The target was a TfuA-like core domain-containing protein from Bradyrhizobium, and the sequence used may represent a single domain of it. The site consisted mostly of loops, with a few helical residues, and combined exposed hydrophobic side chains with charged groups.

Target sequence: MNRPDAAAPIADPVASPRMIVFAGPSITESEMRKHAVATYAAPVRRGDLADLDDYDTVVIVDGEFGQSLSVSPKEILGLLARGKTVIGASSMGALRASELDRSGMLGIGWVYDYFRRSVVRRDADVALVYSPFDMKPITVPMVDLEYWMEGASRAGLISRPDRARLLKAGRSIFFADRTPDRLMEALHRAVGASMLKTLLAFSDGVVPDVKSRDAVEAVRFGASRSARARDQG

The binder was a nanobody (VHH) of 119 residues, with this starting sequence: DVQLVESGGGLVQAGGSLRLSCAASGFTVGSFGMYWGRQAPGKGREWVSGIISPAGSIAYASSVKGRFTISRDNAKNTLYLQMNNLKPEDTALYYCAKLLSSLEGSYYWGQGTQVTVSS

Structure prediction before any mutation:
Amino acid sequence: MNRPDAAAPIADPVASPRMIVFAGPSITESEMRKHAVATYAAPVRRGDLADLDDYDTVVIVDGEFGQSLSVSPKEILGLLARGKTVIGASSMGALRASELDRSGMLGIGWVYDYFRRSVVRRDADVALVYSPFDMKPITVPMVDLEYWMEGASRAGLISRPDRARLLKAGRSIFFADRTPDRLMEALHRAVGASMLKTLLAFSDGVVPDVKSRDAVEAVRFGASRSARARDQG
Amino acid sequence: DVQLVESGGGLVQAGGSLRLSCAASGFTVGSFGMYWGRQAPGKGREWVSGIISPAGSIAYASSVKGRFTISRDNAKNTLYLQMNNLKPEDTALYYCAKLLSSLEGSYYWGQGTQVTVSS
Repeated sequence: MNRPDAAAPIADPVASPRMIVFAGPSITESEMRKHAVATYAAPVRRGDLADLDDYDTVVIVDGEFGQSLSVSPKEILGLLARGKTVIGASSMGALRASELDRSGMLGIGWVYDYFRRSVVRRDADVALVYSPFDMKPITVPMVDLEYWMEGASRAGLISRPDRARLLKAGRSIFFADRTPDRLMEALHRAVGASMLKTLLAFSDGVVPDVKSRDAVEAVRFGASRSARARDQG
Repeated sequence: DVQLVESGGGLVQAGGSLRLSCAASGFTVGSFGMYWGRQAPGKGREWVSGIISPAGSIAYASSVKGRFTISRDNAKNTLYLQMNNLKPEDTALYYCAKLLSSLEGSYYWGQGTQVTVSS
């Protein structure tokens, strides 16, 4: 297989991309393409990591969490053993990176750091329901709430007891039922209208999407490594 | 065999109403997430509404919230979309979908029913 010339970084080469990104609700293909030339693949499933010989860099963002369908640590270790760069962020990728970073997997972003510092890694914290039609999130994952409350706490806007009450309120809603409206109702009951108004003002009127923020960072990181490898090879 | 058959589309003037039906066979609608989506000519697919868990939590896209109502009738094994105050931008082929499981991401889709809203 012929590689493109490693000359100056200009217009997209005709050669096939050397990076693949497994994603869905955390980052759309159109958003990914603002940051990288890469193959965009659906959320990773068991077996999807076979036959990636054409790729040097594998970015795992989203994945399926079903018992029989979720990508295993063993599959990722196989990629690492073959010398692939494997990056995890946002969702399944962040969880796997927190488990496998000592084995060479690269973790990127706030959700990865969250799992690294957690006593118990809860896959449910990244779980959400998203649309089958456009992959957009319908429910709010607990990591978005955790990120939001950490920011508010660091800004001095909430006390430790209020943070605990807000997190408990969100966690008491099953992930598949945690619509924005249900979440706002639960937070309102937990801390009242005045505090909730303050929290929304802090976040520009929306619940922050930390999975998307991390996904962009991971894609940019993967692209810079893939570009350097291509230029130097 | 899982089958989803949409009906109830048609031509309607702006401000009018339509009720879409999605008749299901091969499974029980109350046991799965059930969704409505649409695709306008020359545009990508977009979700409209869903009963997103067996517990019956409902969500709407912002463009239809307050005008559209999703419901199901478990006895008739049918999903519905009541569409009120229709606008020309609601013109699309409307699909229903069944989620196989909340964690698998696999869906069965119907053939769709056309809704055309004239000004």

Numbering is sequential along each chain and follows no antibody scheme. On the target, the site took in the loop around Phe65, much of the stretch from Asp123 to Thr139, and a segment from Phe175 to Arg182. All structures and binding effects described here were computed, not measured. Each trial was compared with the best design up to that point, called the reference.

## Trial 1: Y107V

Binder Tyr107, in CDR3, was replaced by the smaller valine. Its contacts were unknown because the starting design could not be placed reliably on the target. The variant ranked lower and was dropped. Its placement was also uncertain, leaving the decline unexplained.

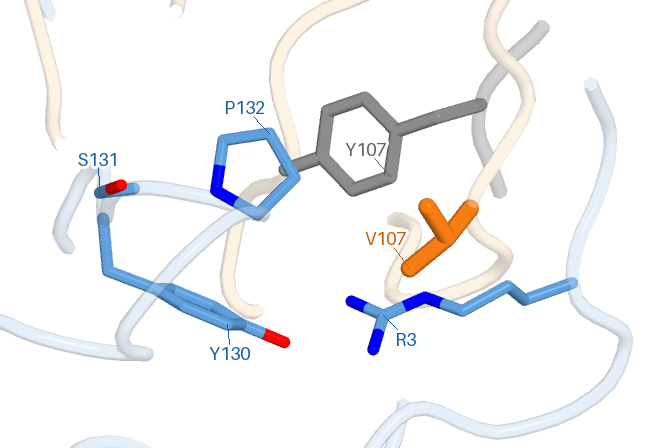
Y107V is shown with the old side chain in gray, the new one in orange, and target Arg3, Tyr130, Ser131 and Pro132 in blue. Each close-up shows one of several predicted models, with close polar atoms joined by dashes; the description keeps to bonds found in a majority of the models.

## Trial 2: S106G

This replacement removed the side chain of CDR3 Ser106, which had no assignable partners. Computed binding stayed about level, and the reference was retained. Glycine allows more backbone freedom, but no clear binding mode emerged.

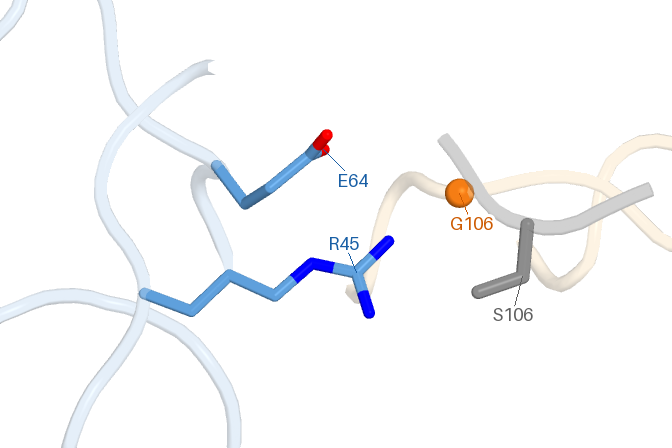
S106G is shown with target Arg45 and Glu64.

## Trial 3: L103S

Leu103 of CDR3, likewise without known contacts, became a small, polar serine. The change was predicted to be tolerated but was not kept. With the complex still undefined, the tie said little about what this position needed.

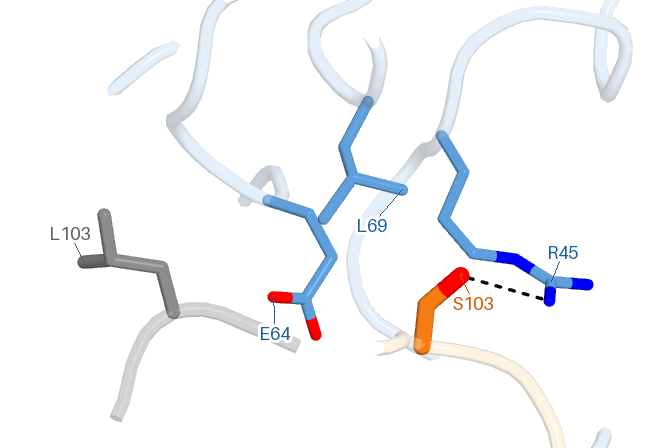
L103S is shown with target Arg45, Glu64 and Leu69, with the old binder laid onto the new pose.

## Trial 4: A97L and S106Y

Two small CDR3 residues, Ala97 and Ser106, neither with established contacts, were enlarged together. The variant was less likely to bind, by the model, and was discarded. It had no dependable orientation, and the loss could not be assigned to either replacement.

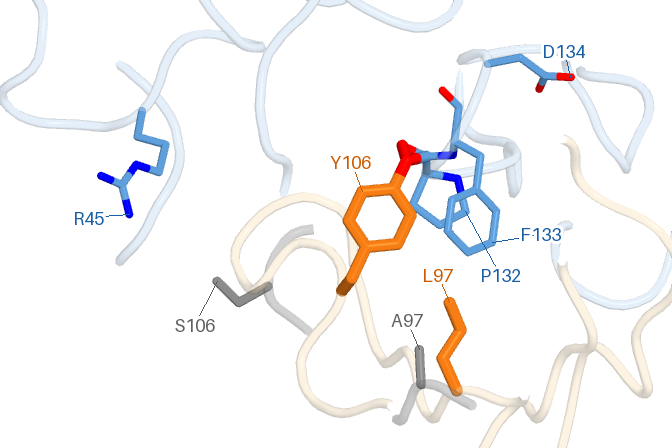
A97L and S106Y appear with target Arg45, Pro132, Phe133 and Asp134.

## Trial 5: G105N and Y107M

In CDR3, whose contacts remained unknown, Gly105 became asparagine and Tyr107 became methionine. The pair was predicted to weaken binding and was set aside. No reliable structure accounted for this. Loss of the tyrosine may have mattered, as in trial 1, but so may the asparagine.

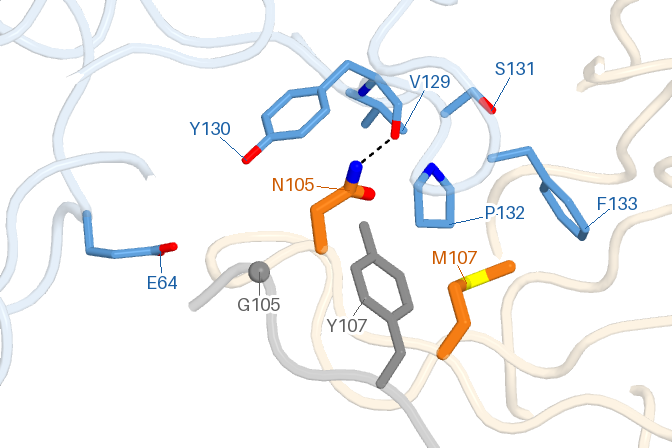
G105N and Y107M appear with target Glu64 and Val129 through Phe133.

## Trial 6: G105T

Binder Gly105, with no defined partner, was exchanged for threonine, which restricts the backbone more. The variant ranked about the same, so the starting design remained the reference. Its position on the target was still unresolved.

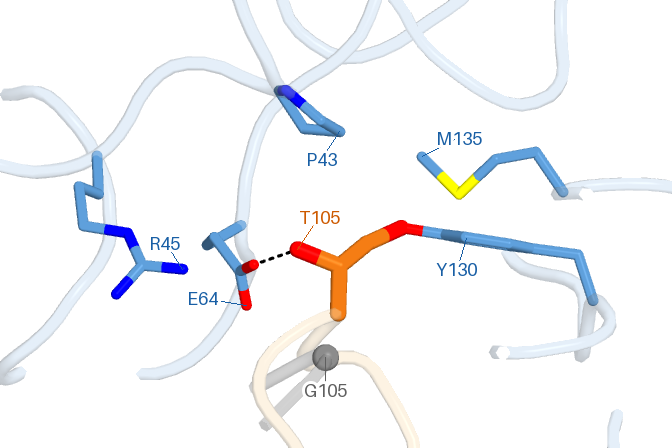
G105T is drawn with target Pro43, Arg45, Glu64, Tyr130 and Met135.

## Trial 7: S57W

In CDR2, Ser57, whose surroundings on the target were undetermined, gave way to a bulky tryptophan. Computed binding went down, and the replacement was not kept. The modelled complex was too uncertain to supply a reason.

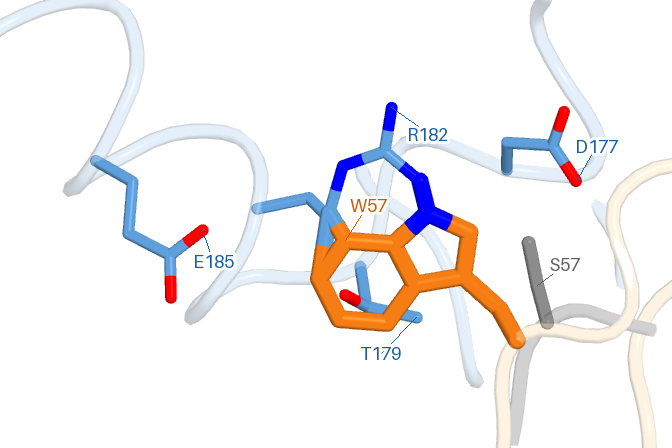
S57W is drawn with target Asp177, Thr179, Arg182 and Glu185.

## Trial 8: Y35E and S57T

Tyr35 in CDR1 became glutamate, and Ser57 in CDR2 became threonine. Neither original residue had assignable contacts. The variant ranked far higher and became the reference, carrying both replacements forward.

The binder now had a defined position. Its Glu35 hydrogen-bonded to target Ser131 and lay against Ser131, Pro132 and Phe133. Its Thr57 hydrogen-bonded to target Asp177 and Arg182 and rested on Asp177. A short hydroxyl-bearing side chain plausibly suited that charged patch, although serine also offers one, so any gain from threonine may have come from its branched shape. This trial could not divide the credit between the replacements.

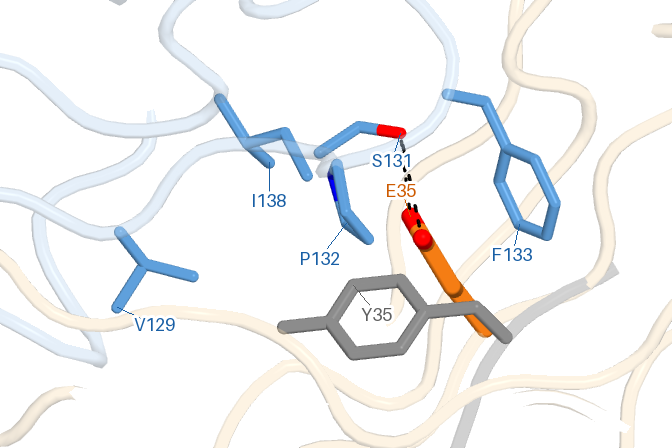
Y35E is shown with target Val129, Ser131, Pro132, Phe133 and Ile138.

## Trial 9: L103F

In the new reference, binder Leu103 sat against target Phe65, Ala127 and Phe175. Replacing it with phenylalanine left computed binding about unchanged, and leucine was retained. The ring contacted Phe65 and Ala127 but not Phe175, suggesting that aromatic bulk alone added little here.

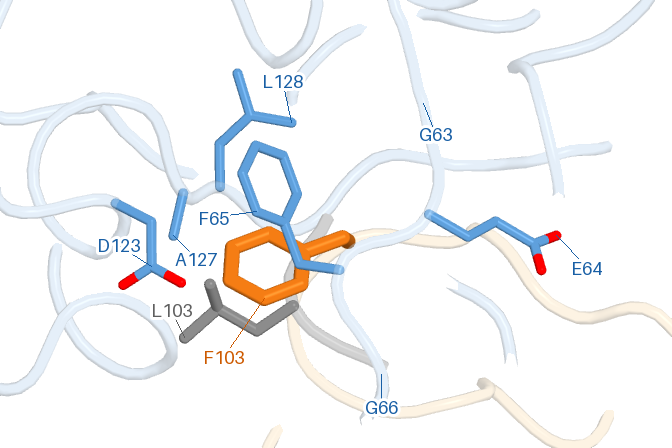
L103F is shown with target Gly63 through Gly66, Asp123, Ala127 and Leu128.

## Trial 10: L103Y

The same leucine, touching target Phe65, Ala127 and Phe175, was changed to tyrosine. This was predicted to strengthen binding, and the variant became the reference.

Tyr103 preserved those contacts, reached target Asp123, and formed hydrogen bonds to Asp123 and the backbone of Ala124. Binder Ser102 also gained contact with target Ala127. Because phenylalanine had brought no gain, the hydroxyl was the likely cause, with the ring carrying it across a hydrophobic patch to polar groups. Serine, tried only before the binder had a defined position, would probably be too short to do this.

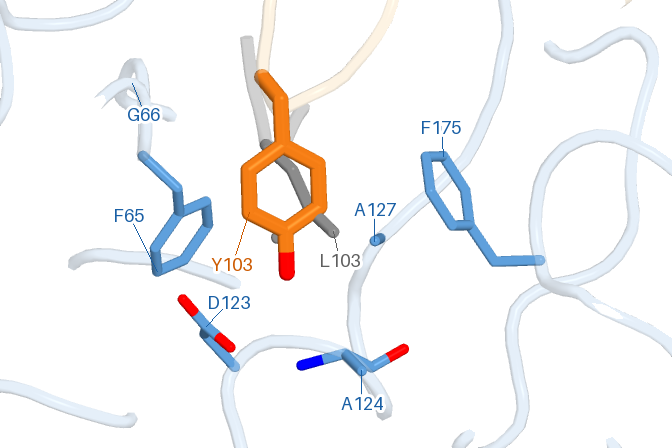
L103Y appears with target Phe65, Gly66, Asp123, Ala124, Ala127 and Phe175.

## Trial 11: L99G

Leu99 in CDR3, which packed against target Val129, Ser131 and Ile138, was reduced to glycine. Computed binding went up, and the replacement was carried forward.

Gly99 only grazed target Pro132. Binder Glu35 also lost its hydrogen bond to target Ser131 and its packing against Ser131 and Phe133. These losses did not explain the gain. Glycine may have relieved crowding or let CDR3 follow the target loop more easily.

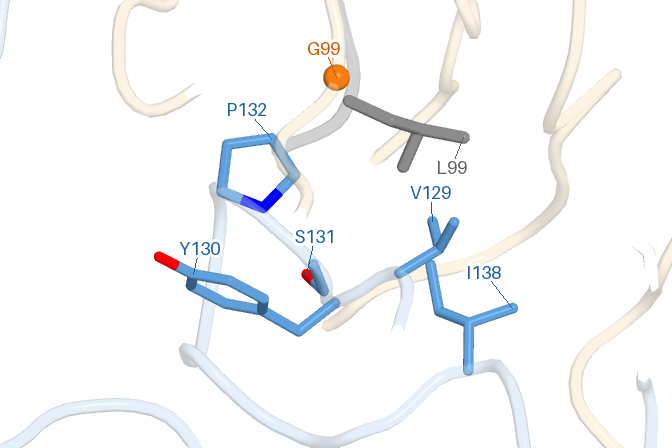
L99G appears with target Val129 through Pro132 and Ile138.

## Trial 12: Y107S

Binder Tyr107, now resting on target Pro132, was replaced by serine. The variant was more likely to bind, by the model, and became the reference.

Ser107 made only marginal contact with Pro132, while binder Ala97 gained packing against that proline. Removing the ring may have let the target loop settle closer to the base of CDR3. Smaller size was not sufficient in itself, since the valine and methionine variants of trials 1 and 5 had ranked lower. The benefit may therefore have depended on serine specifically or on the replacements adopted since.

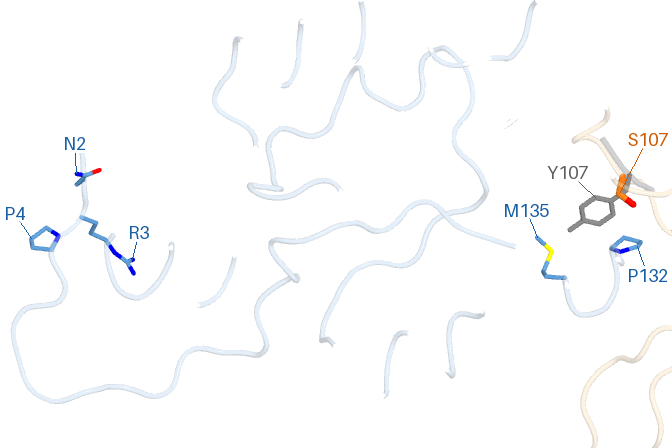
Y107S is drawn with target Asn2, Arg3, Pro4, Pro132 and Met135.

## Trial 13: S102F

Ser102 in CDR3 was changed to phenylalanine. The serine had formed main-chain hydrogen bonds with the backbones of target Phe65 and Leu128, touched Ala127, and bonded through its hydroxyl to the Leu128 backbone. The replacement was predicted to be severely damaging and was rejected.

Phe102 kept none of these interactions and merely brushed target Val129. Binder Tyr103 also lost its hydrogen bond to target Asp123 and its contact with Ala127. The ring probably could not fit where the two backbones met, displacing this part of CDR3.

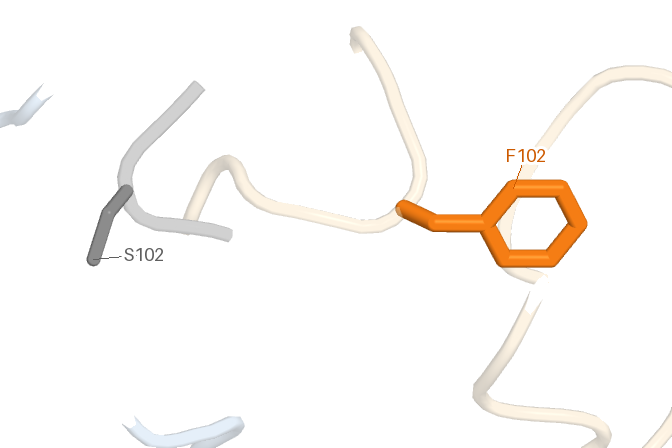
S102F is shown with the old binder laid onto the new pose and no target residue near enough to be drawn.

## Trial 14: E35Y

Binder Glu35, which by now contacted only target Pro132, was returned to tyrosine. The variant ranked lower, and glutamate stayed.

Tyr35 packed against target Pro132 and Ile138, so lost contact was not the explanation. The bulkier ring may have fitted less comfortably beside the loop. The result supported a contribution from Glu35 in this background, while Thr57 was never tested alone.

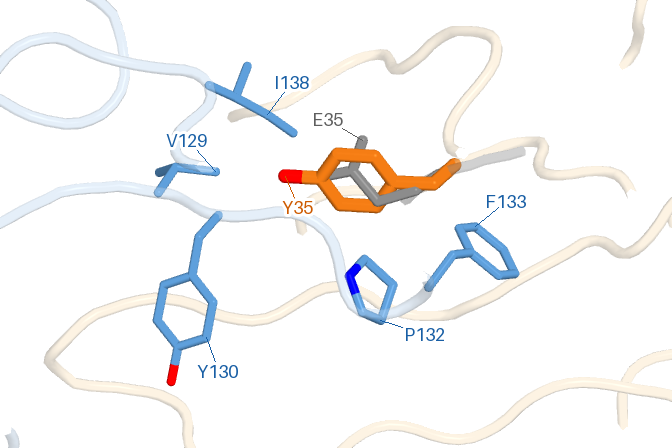
E35Y is drawn with target Val129, Tyr130, Pro132, Phe133 and Ile138.

## The best design and the target's preferences

The best design was that of trial 12, combining Y35E, S57T, L99G, L103Y and Y107S. It ranked far higher than the start, and its interface was predicted with confidence.

Final sequence: DVQLVESGGGLVQAGGSLRLSCAASGFTVGSFGMEWGRQAPGKGREWVSGIISPAGTIAYASSVKGRFTISRDNAKNTLYLQMNNLKPEDTALYYCAKGLSSYEGSSYWGQGTQVTVSS

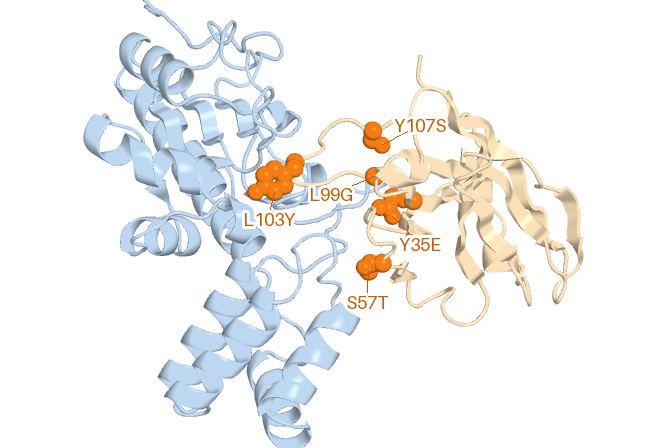
The whole final complex is shown with the target in pale blue, the binder in pale orange, and side chains differing from the start as orange spheres.

The predictions favored a CDR3 lying close along the target backbone. Binder Leu100 formed a main-chain hydrogen bond with target Tyr130, and Ser102 did so with Phe65 and Leu128. Between them, binder Ser101 touched target Val129 and Phe175. Position 102 was best left a small serine, while position 103 favored tyrosine, which both packed against target Phe65 and Phe175 and hydrogen-bonded to Asp123.

Target Phe133 was met by binder Ala97 and the framework residues Arg45, Trp47, Tyr95 and Trp109. Around the adjacent target Pro132, the predictions favored glutamate at binder position 35, glycine at 99 and serine at 107. The target's charged segment took polar partners, with binder Ser53 and Thr57 bonding to Asp177, Thr57 to Arg182, and Lys65 forming a salt bridge with Asp181. The roles of the framework residues, Ser53, Leu100 and Ser101 rested on the modelled structure alone.

The predictions argued most strongly against a bulky ring at binder position 102 and, in the assembled interface, against tyrosine at 35 or 107 and leucine at 99. Beside the target's Pro132 loop, they appeared to favor leaving room over adding side-chain contact.